# Fitting an antibody to a HicB-like antitoxin

A phenylalanine projects from a beta strand of this target, a bacterial HicB-like antitoxin domain-containing protein. Around it lie polar loops, neighbouring strands and a hydrophobic stretch of helix. The binder is an antibody Fv. Every structure and binding effect described here is computed, not measured.

Target: MKTINVEIWKSEKFYIAKCLEYSNCFTQGKTIEETIRNIKEVIYLILNIKKPKLNIILKDSLVEAL

Starting design: VH: QVQLVQSGAEVKKPGSSVKVSCEASGVTDNIPLDSWVRQAPGQGLEWMGGIIPELGLRNYAQKFQGRVTITADGLTSTVYMELSRLRSEDTAVYFCARIGFFGRDFEDNKAIWGQGTMVTVSA VL: DIQMTQSPSSLSASVGDRVTITCRASQSVGGALNWYQQKPGKAPSLLIFSGRFRDSGVPSRFSGSGSGTDFTLTISSLQPEDFATYYCQQDLHPEETFGQGTKVEIK

Modelled complex:
């Protein structure tokens, strides 16, 4: 089973998670724990994997170049 | 609730560039994937690319790689798509779309689309 | 990239008919298959996401099924407002791709 790379970072109100390998694989949560549960649910919907192996990458912020 | 309003129609000459804007109103706390799709007259939908500004992520369809640039201005809640080296086959309606997907409760997984911008490329 | 093939390309049907449209992917897209409705001169609107879930506000006569490579959109009892073009789209793999569309016309 391939490990799925998930980036998690904090916005103003929520933690956000994104699967790096897949389009439209992202979610939010109020805590890191909730956000991990939520992204596993998205992965199940998209990939039909109930117990995915995740590589969690925690980031504090992202800055987009203007 | 959220609305996407695109800039007006444009007529361009071959070899030039076009920059289409897509302004969001009715701000949400959701993380958007901003996507661009075009439709040539009488034809189907064609995905061009998308960005998630908060993650610094950009993906472009291979067909448009090197010609398309998608950027965001968080201060004005506006996303831009610029297509360079225009050809007559780039004549199409260009749509922006905002995609939200939240897995836990499935309460609101909406795709919201702009009204479209006609770009005509002719000599 | 992944080719999405819809069948049929067009069909004629009457109000009240059951309509079935299929979408085949050239390789597996898991469950990541969306269905859009588009009326002339309008932007597309989302009907079905992840193969089987209706978007908010979509009438229950619309249903989606399938996974992997073969997907189906069903309209159980066609209504006058359902005459439109329908597109499938995969969004598992970049580059995202659409089917060529299915035009549903009044008979």
């Amino acid at each position: 089973m391939k490990t799925i790379n998930v980036e998690i970072w904090k916005s103003e109100k929520f933690y956000i998670a994104k699967c790096l390998e897949y389009s439209n694989c992202f979610t939010q949560g109020k805590t890191i724990e909730e956000t991990i549960r939520n992204i596993k649910e998205v992965i199940y919907l998209i990939l039909n994997i109930k117990k995915p192996k995740l590589n969690i990458i925690l980031k504090d912020s992202l800055v987009e170049a203007l | 609730q959220v609305q996407l309003v695109q800039s007006g129609a444009e007529v361009k000459k071959p070899g030039s560039s076009v920059k289409v804007s897509c302004e969001a109103s009715g701000v949400t706390d959701n993380i958007p994937l901003d996507s661009w799709v075009r439709q040539a007259p009488g034809q189907g939908l064609e995905w061009m690319g998308g960005i998630i500004p908060e993650l610094g992520l950009r993906n472009y369809a291979q067909k448009f790689q090197g010609r398309v640039t998608i950027t965001a201005d968080g201060l004005t809640s506006t996303v831009y798509m610029e297509l360079s080296r225009l050809r007559s086959e780039d004549t199409a309606v260009y749509f922006c779309a905002r995609i939200g997907f939240f897995g836990r409760d499935f309460e609101d997984n909406k795709a919201i689309w702009g009204q479209g911008t006609m770009v005509t490329v002719s000599a | 990239d992944i080719q999405m093939t819809q069948s049929p390309s067009s069909l004629s049907a009457s109000v009240g008919d059951r309509v079935t449209i299929t979408c085949r992917a050239s390789q597996s897209v898991g469950g990541a298959l969306n269905w859009y409705q588009q009326k002339p001169g309008k932007a597309p609107s989302l009907l079905i996401f992840s193969g089987r879930f209706r978007d908010s506000g979509v009438p229950s006569r619309f249903s989606g099924s399938g996974s992997g490579t073969d997907f189906t959109l069903t309209i159980s009892s066609l209504q006058p407002e359902d005459f439109a073009t329908y597109y499938c789209q995969q969004d598992l793999h970049p580059e995202e791709t659409f089917g060529q569309g299915t035009k549903v016309e009044i008979k």

Numbering runs sequentially along each chain, and antibody residues are marked VH or VL. At the start, VH L33 rests against that phenylalanine, target F26, while VL reaches target Y22 to N24 and L45 to L47. Each mutant is compared with the reference, the best design so far.

## 1. VH F102Y and R104G

Both replacements lie in CDR-H3, where VH F102 grazes target T27 and V42, and VH R104 hydrogen-bonds to target N38. The predicted binding is essentially unchanged.

The tyrosine contacts target N24 and V42 and makes a backbone hydrogen bond with target T27, while the glycine gives up the arginine's bond. These effects may cancel, or both may be small.

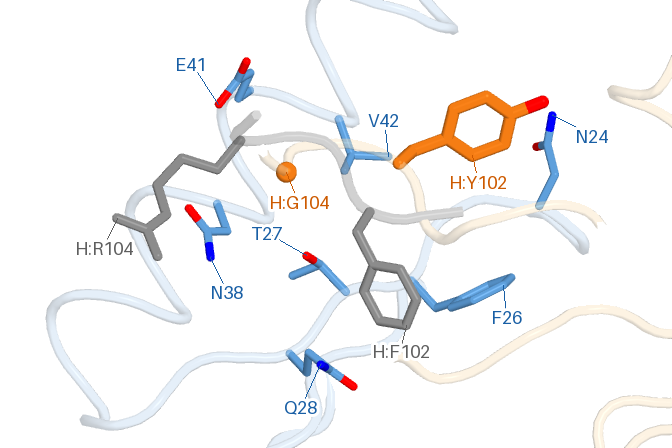
VH F102Y and R104G near target T27, N38 and V42, with old side chains gray, new ones orange and target residues blue. Throughout, dashed lines are the polar contacts of just the one model drawn; only those that persist from model to model count as bonds in the text.

## 2. VH D29L and I31N

In CDR-H1, VH D29 lies against target K13, and VH I31 against target W9 and I16. Replacing both brings neither a predicted gain nor a loss.

Neither new side chain engages the target firmly. However, VH P32 and F102 pick up contacts with target F26, which may compensate.

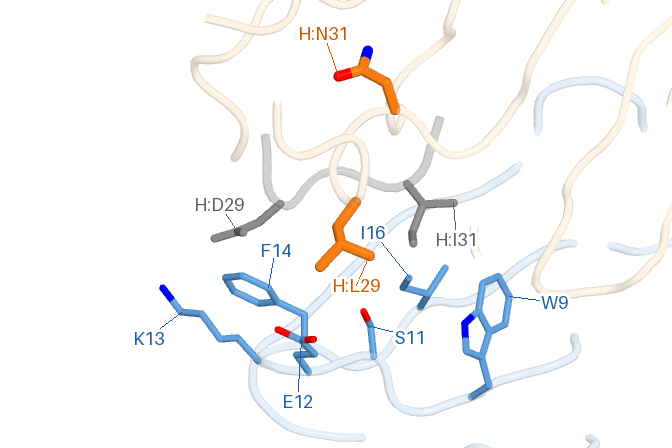
VH D29L and I31N beside target W9, K13 and I16.

## 3. VH F102Y

This mutant adds only a hydroxyl to VH F102, the ring that skims target T27 and V42. The prediction stays level.

The tyrosine again meets target V42 and bonds with T27, to no evident benefit. Read alongside mutant 1, this suggests that VH R104 contributes little as well.

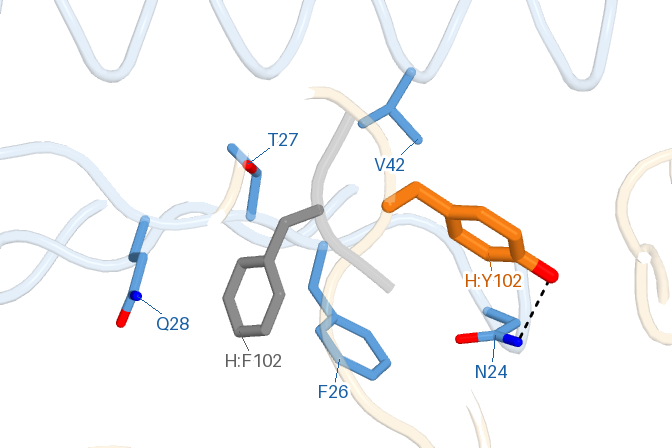
VH F102Y near target T27 and V42.

## 4. VL G31F

VL G31, in CDR-L1, forms a backbone-to-backbone hydrogen bond with target I46. Phenylalanine here gives a predicted gain, and the mutant becomes the reference.

The bond survives, and the ring lies against target I46 and N48. VL R52 also gains a hydrogen bond to the backbone of target L45, although VL L92 loses touch with I46. The likely benefit is that a side chain now covers hydrophobic surface at the helix end, which glycine cannot do.

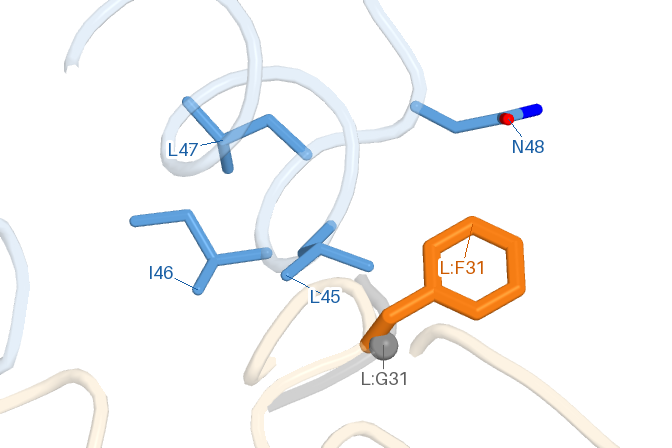
VL G31F beside target I46 and N48.

## 5. VH D29E and VL F31L

In the new reference, VH D29 forms a salt bridge with target K13, touches F14 and makes a backbone hydrogen bond with Q28. VL F31 covers target I46 and N48. The pair of replacements leaves predicted binding about where it was, so VL F31 stays.

Glutamate keeps both polar links. Leucine keeps the ring's contacts and adds target L45, suggesting that hydrophobic bulk matters more than aromaticity at VL 31.

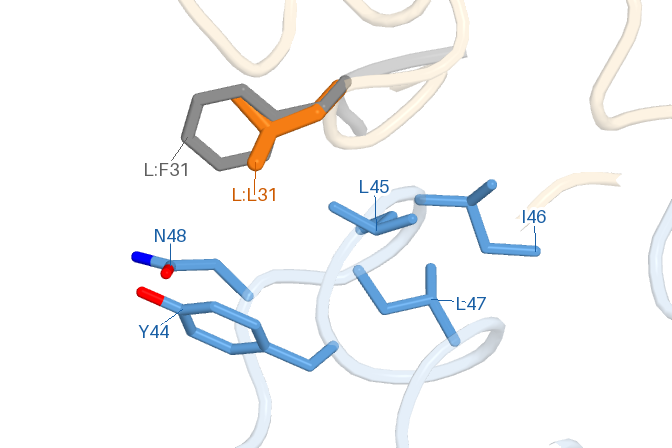
VL F31L among target L45, I46 and N48.

## 6. VL P94K

VL P94, in CDR-L3, only brushes target S23. Lysine makes no appreciable difference to the prediction.

It remains just as peripheral. Elsewhere, VL L92 loses its backbone bond with target S23 while VH I31 and L55 gain contacts, so the interface seems to absorb small rearrangements.

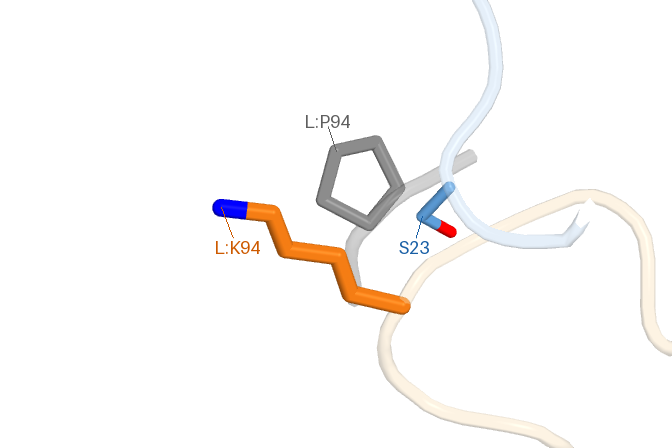
VL P94K next to target S23.

## 7. VH L33M and I52M

VH L33 in CDR-H1 and VH I52 in CDR-H2 both touch target F26 in the reference. Two methionines produce a predicted gain and are carried forward.

Both still contact target F26, and VH M52 also reaches K18. Nearby, VH E54 gains a backbone hydrogen bond with target W9 and a contact with I16. Flexible, unbranched side chains may settle around the ring more easily, but neither replacement can be credited separately.

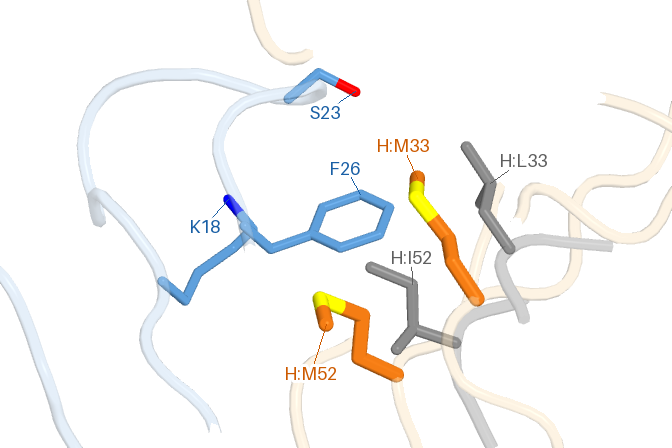
VH L33M and I52M around target F26 and K18.

## 8. VL R52K

VL R52, in CDR-L2, donates a hydrogen bond to the backbone of target L45. With lysine, the predicted result is a tie, and arginine is retained.

The shorter side chain finds no lasting partner, and the bond between VH E54 and target W9 also disappears. Neither bond appears essential.

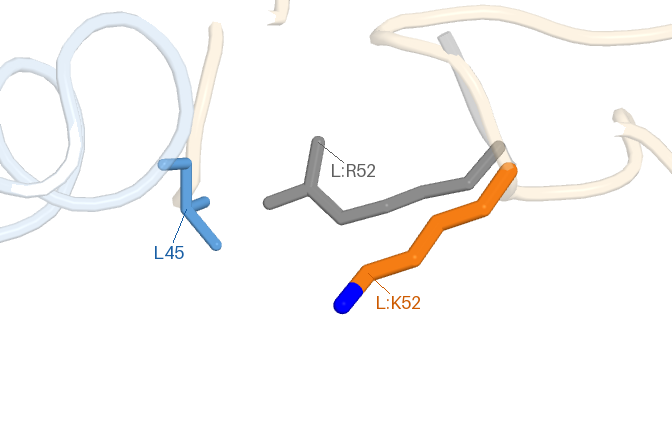
VL R52K near target L45.

## 9. VL G30N

VL G30 sits in CDR-L1, just within reach of target I46. Asparagine brings a predicted loss.

It contacts target L47, and neighbouring VL residues add contacts with the helix. Meanwhile, VL D91 loses its backbone bond with target N24, and VH L57 leaves target K18. A polar side chain against this hydrophobic patch may shift the whole antibody, showing how added contacts can accompany a poorer fit.

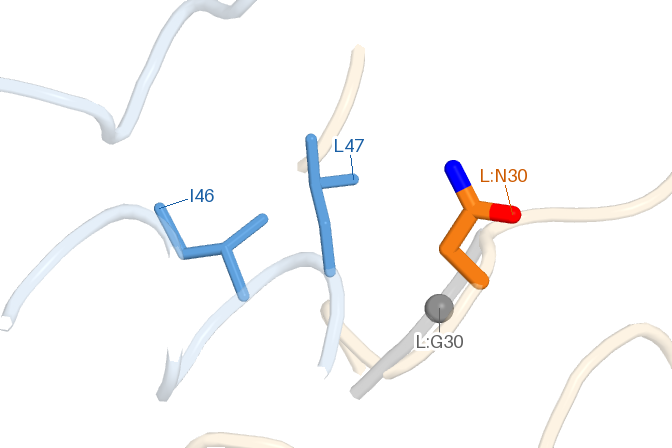
VL G30N beside target I46 and L47.

## 10. VH F101Q and K110L

Within CDR-H3, VH F101 lies along target F26, T27 and Q28, while VH K110 has only a glancing contact with F26. This mutant shows a predicted loss.

Glutamine covers the same stretch and adds a hydrogen bond to target Q28, and leucine makes no stable contact. The contacts do not explain the loss, and either replacement could be responsible.

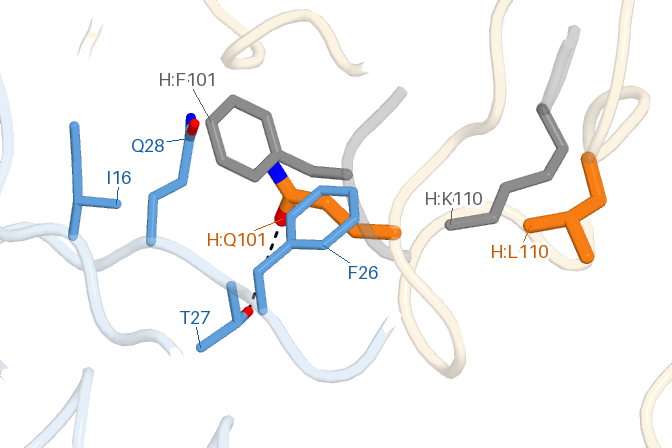
VH F101Q and K110L near target F26, T27 and Q28.

## 11. VL D91Y

VL D91, in CDR-L3, holds target N24 through both side-chain and backbone hydrogen bonds. A predicted loss follows its replacement by tyrosine.

Tyrosine still touches target N24 and keeps a backbone bond, but the side-chain bond is gone. VH M52 also loses target K18, and VH F101 loses F26. A compact carboxylate probably suits the asparagine's amide better than a bulky ring does.

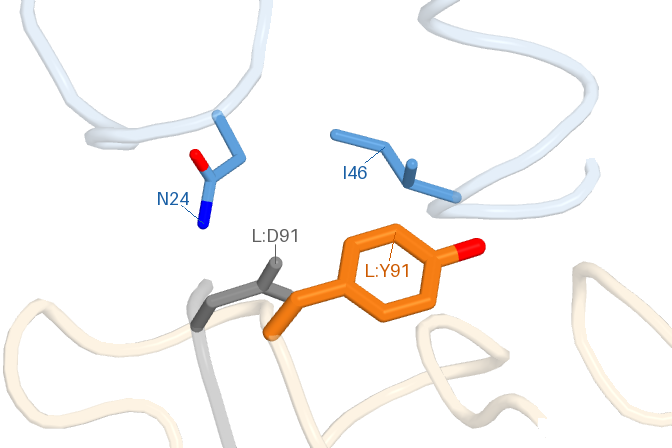
VL D91Y at target N24, with I46 nearby.

## 12. VH F101S and R104P

VH F101 spans target F26 to Q28, and in this reference VH R104 forms a salt bridge with target E41. The outcome is a predicted gain, and both replacements enter the reference.

Serine touches only target F26, and proline has no persistent contact. In CDR-H1, however, VH D29 and I31 gain backbone hydrogen bonds with target Q28, and VH I31 meets target I16. Serine may make room for that loop, or proline may stiffen CDR-H3. The VH I31 contacts cannot be the whole explanation, since they also appear in mutants 10 and 11.

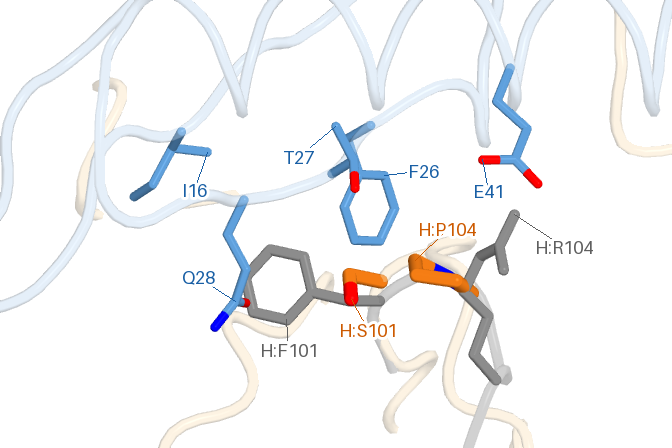
VH F101S and R104P near target F26, Q28 and E41.

## 13. VL R52Y and L92G

VL R52 bonds to the backbone of target L45. VL L92, in CDR-L3, nestles against target Y22 and L47 and shares a backbone hydrogen bond with S23. The predicted loss is large.

No reliable binding arrangement emerges, so new contacts cannot be read. Glycine removes a hydrophobic side chain and loosens the loop, a plausible cause, though the tyrosine may contribute.

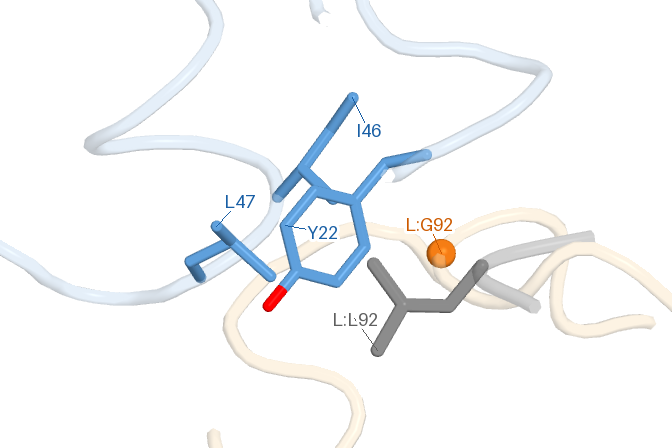
VL L92G near target Y22, I46 and L47.

## 14. VL R52F and L92S

The same positions change, VL R52 beside target L45 and VL L92 between target Y22 and L47. Again there is a large predicted loss.

The antibody's placement is too uncertain to interpret. Small, polar serine would be a poor substitute for leucine on this surface, but an aromatic residue at VL 52 remains a competing explanation.

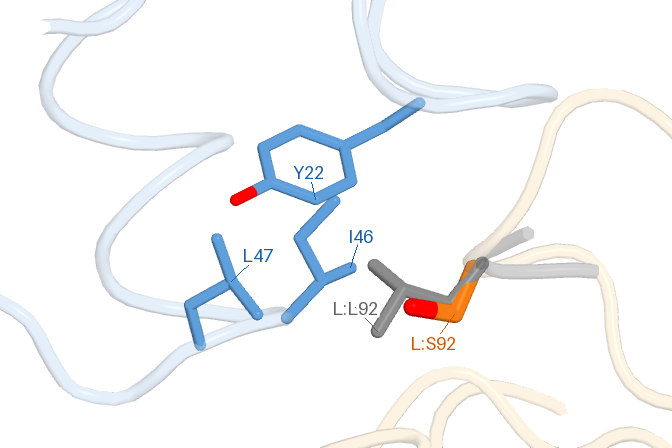
VL L92S, laid onto the reference pose, near target Y22, I46 and L47.

## 15. VH D29K and VL L92T

This mutant reverses the charge of VH D29, the salt-bridge partner of target K13, and puts threonine in place of VL L92 beside target Y22 and L47. It too suffers a large predicted loss, with no dependable model of the complex.

The lysine may repel target K13. Still, VL R52 is intact here, leaving removal of VL L92 as the change common to mutants 13 to 15. That implicates the leucine, although it is never replaced alone.

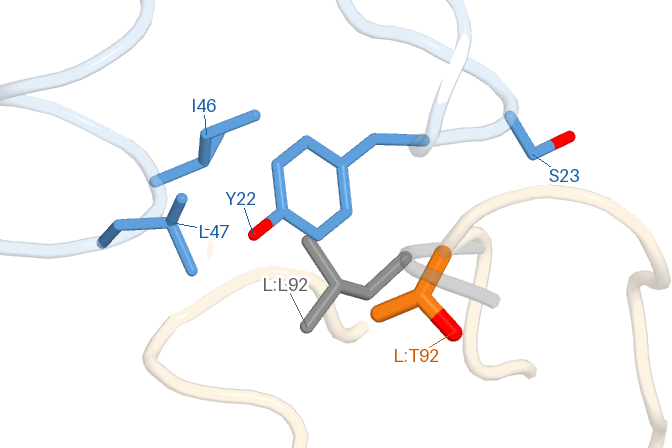
VL L92T, laid onto the reference pose, near target Y22, S23 and L47.

## 16. VH P32H and M52I

VH P32, in CDR-H1, lightly touches target F26. VH M52, which contacts target K18 and F26, returns to its original isoleucine. Together they yield a predicted gain and become the reference.

Histidine stays marginal, and isoleucine keeps the methionine's partners. VH N30 gains a hydrogen bond to target Q28, and VH I31 spreads onto target F26 and T27, while VH D29 loses its bond with Q28 and VH L55 leaves K18. Removing proline may let CDR-H1 lie closer to the strand, though the two effects are not separated.

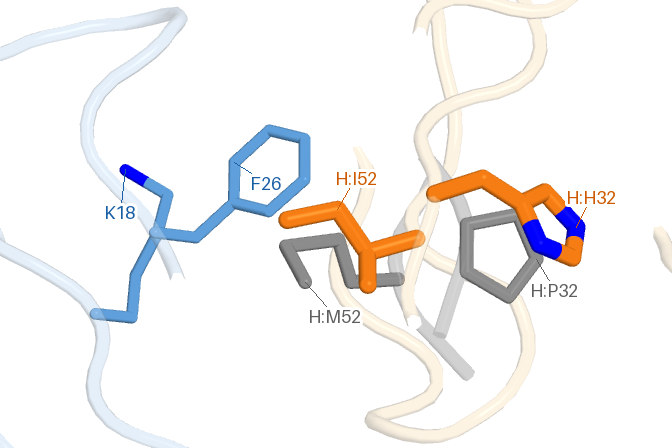
VH P32H and M52I beside target K18 and F26.

## The resulting design

Mutant 16 is the overall best, with a large predicted gain over the start and a confidently modelled interface. It carries VH P32H, L33M, F101S and R104P, plus VL G31F.

Final design: VH: QVQLVQSGAEVKKPGSSVKVSCEASGVTDNIHMDSWVRQAPGQGLEWMGGIIPELGLRNYAQKFQGRVTITADGLTSTVYMELSRLRSEDTAVYFCARIGSFGPDFEDNKAIWGQGTMVTVSA VL: DIQMTQSPSSLSASVGDRVTITCRASQSVGFALNWYQQKPGKAPSLLIFSGRFRDSGVPSRFSGSGSGTDFTLTISSLQPEDFATYYCQQDLHPEETFGQGTKVEIK

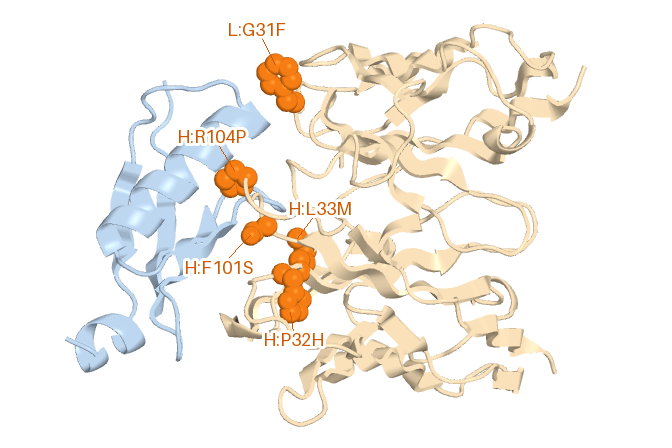
The whole final complex, with the target pale blue, the antibody pale orange and side chains that differ from the start as orange spheres.

## What this target wants

The predictions favor hydrophobic cover on two patches. Target F26 is surrounded by VH I31, M33 and I52, with small VH S101 alongside. The target helix and its end, from V42 to N48, take VH F102, VL F53 and a sizeable nonpolar residue at VL 31, either phenylalanine or apparently leucine. Leucine at VL 92, against target Y22, I46 and L47, looks especially worth keeping.

Polar partners complete the modelled interface: VL D91 for target N24, VL E96 for S23, VH N30 for Q28, and an acidic residue at VH 29 for K13, though that last one seems less essential. Arginine at VH 104 is dispensable.

The predictions disfavor asparagine at VL 30 and tyrosine at VL 91. They also warn against small or polar residues at VL 92, and against their accompanying replacements, an aromatic at VL 52 or lysine at VH 29, whose separate effects remain unknown.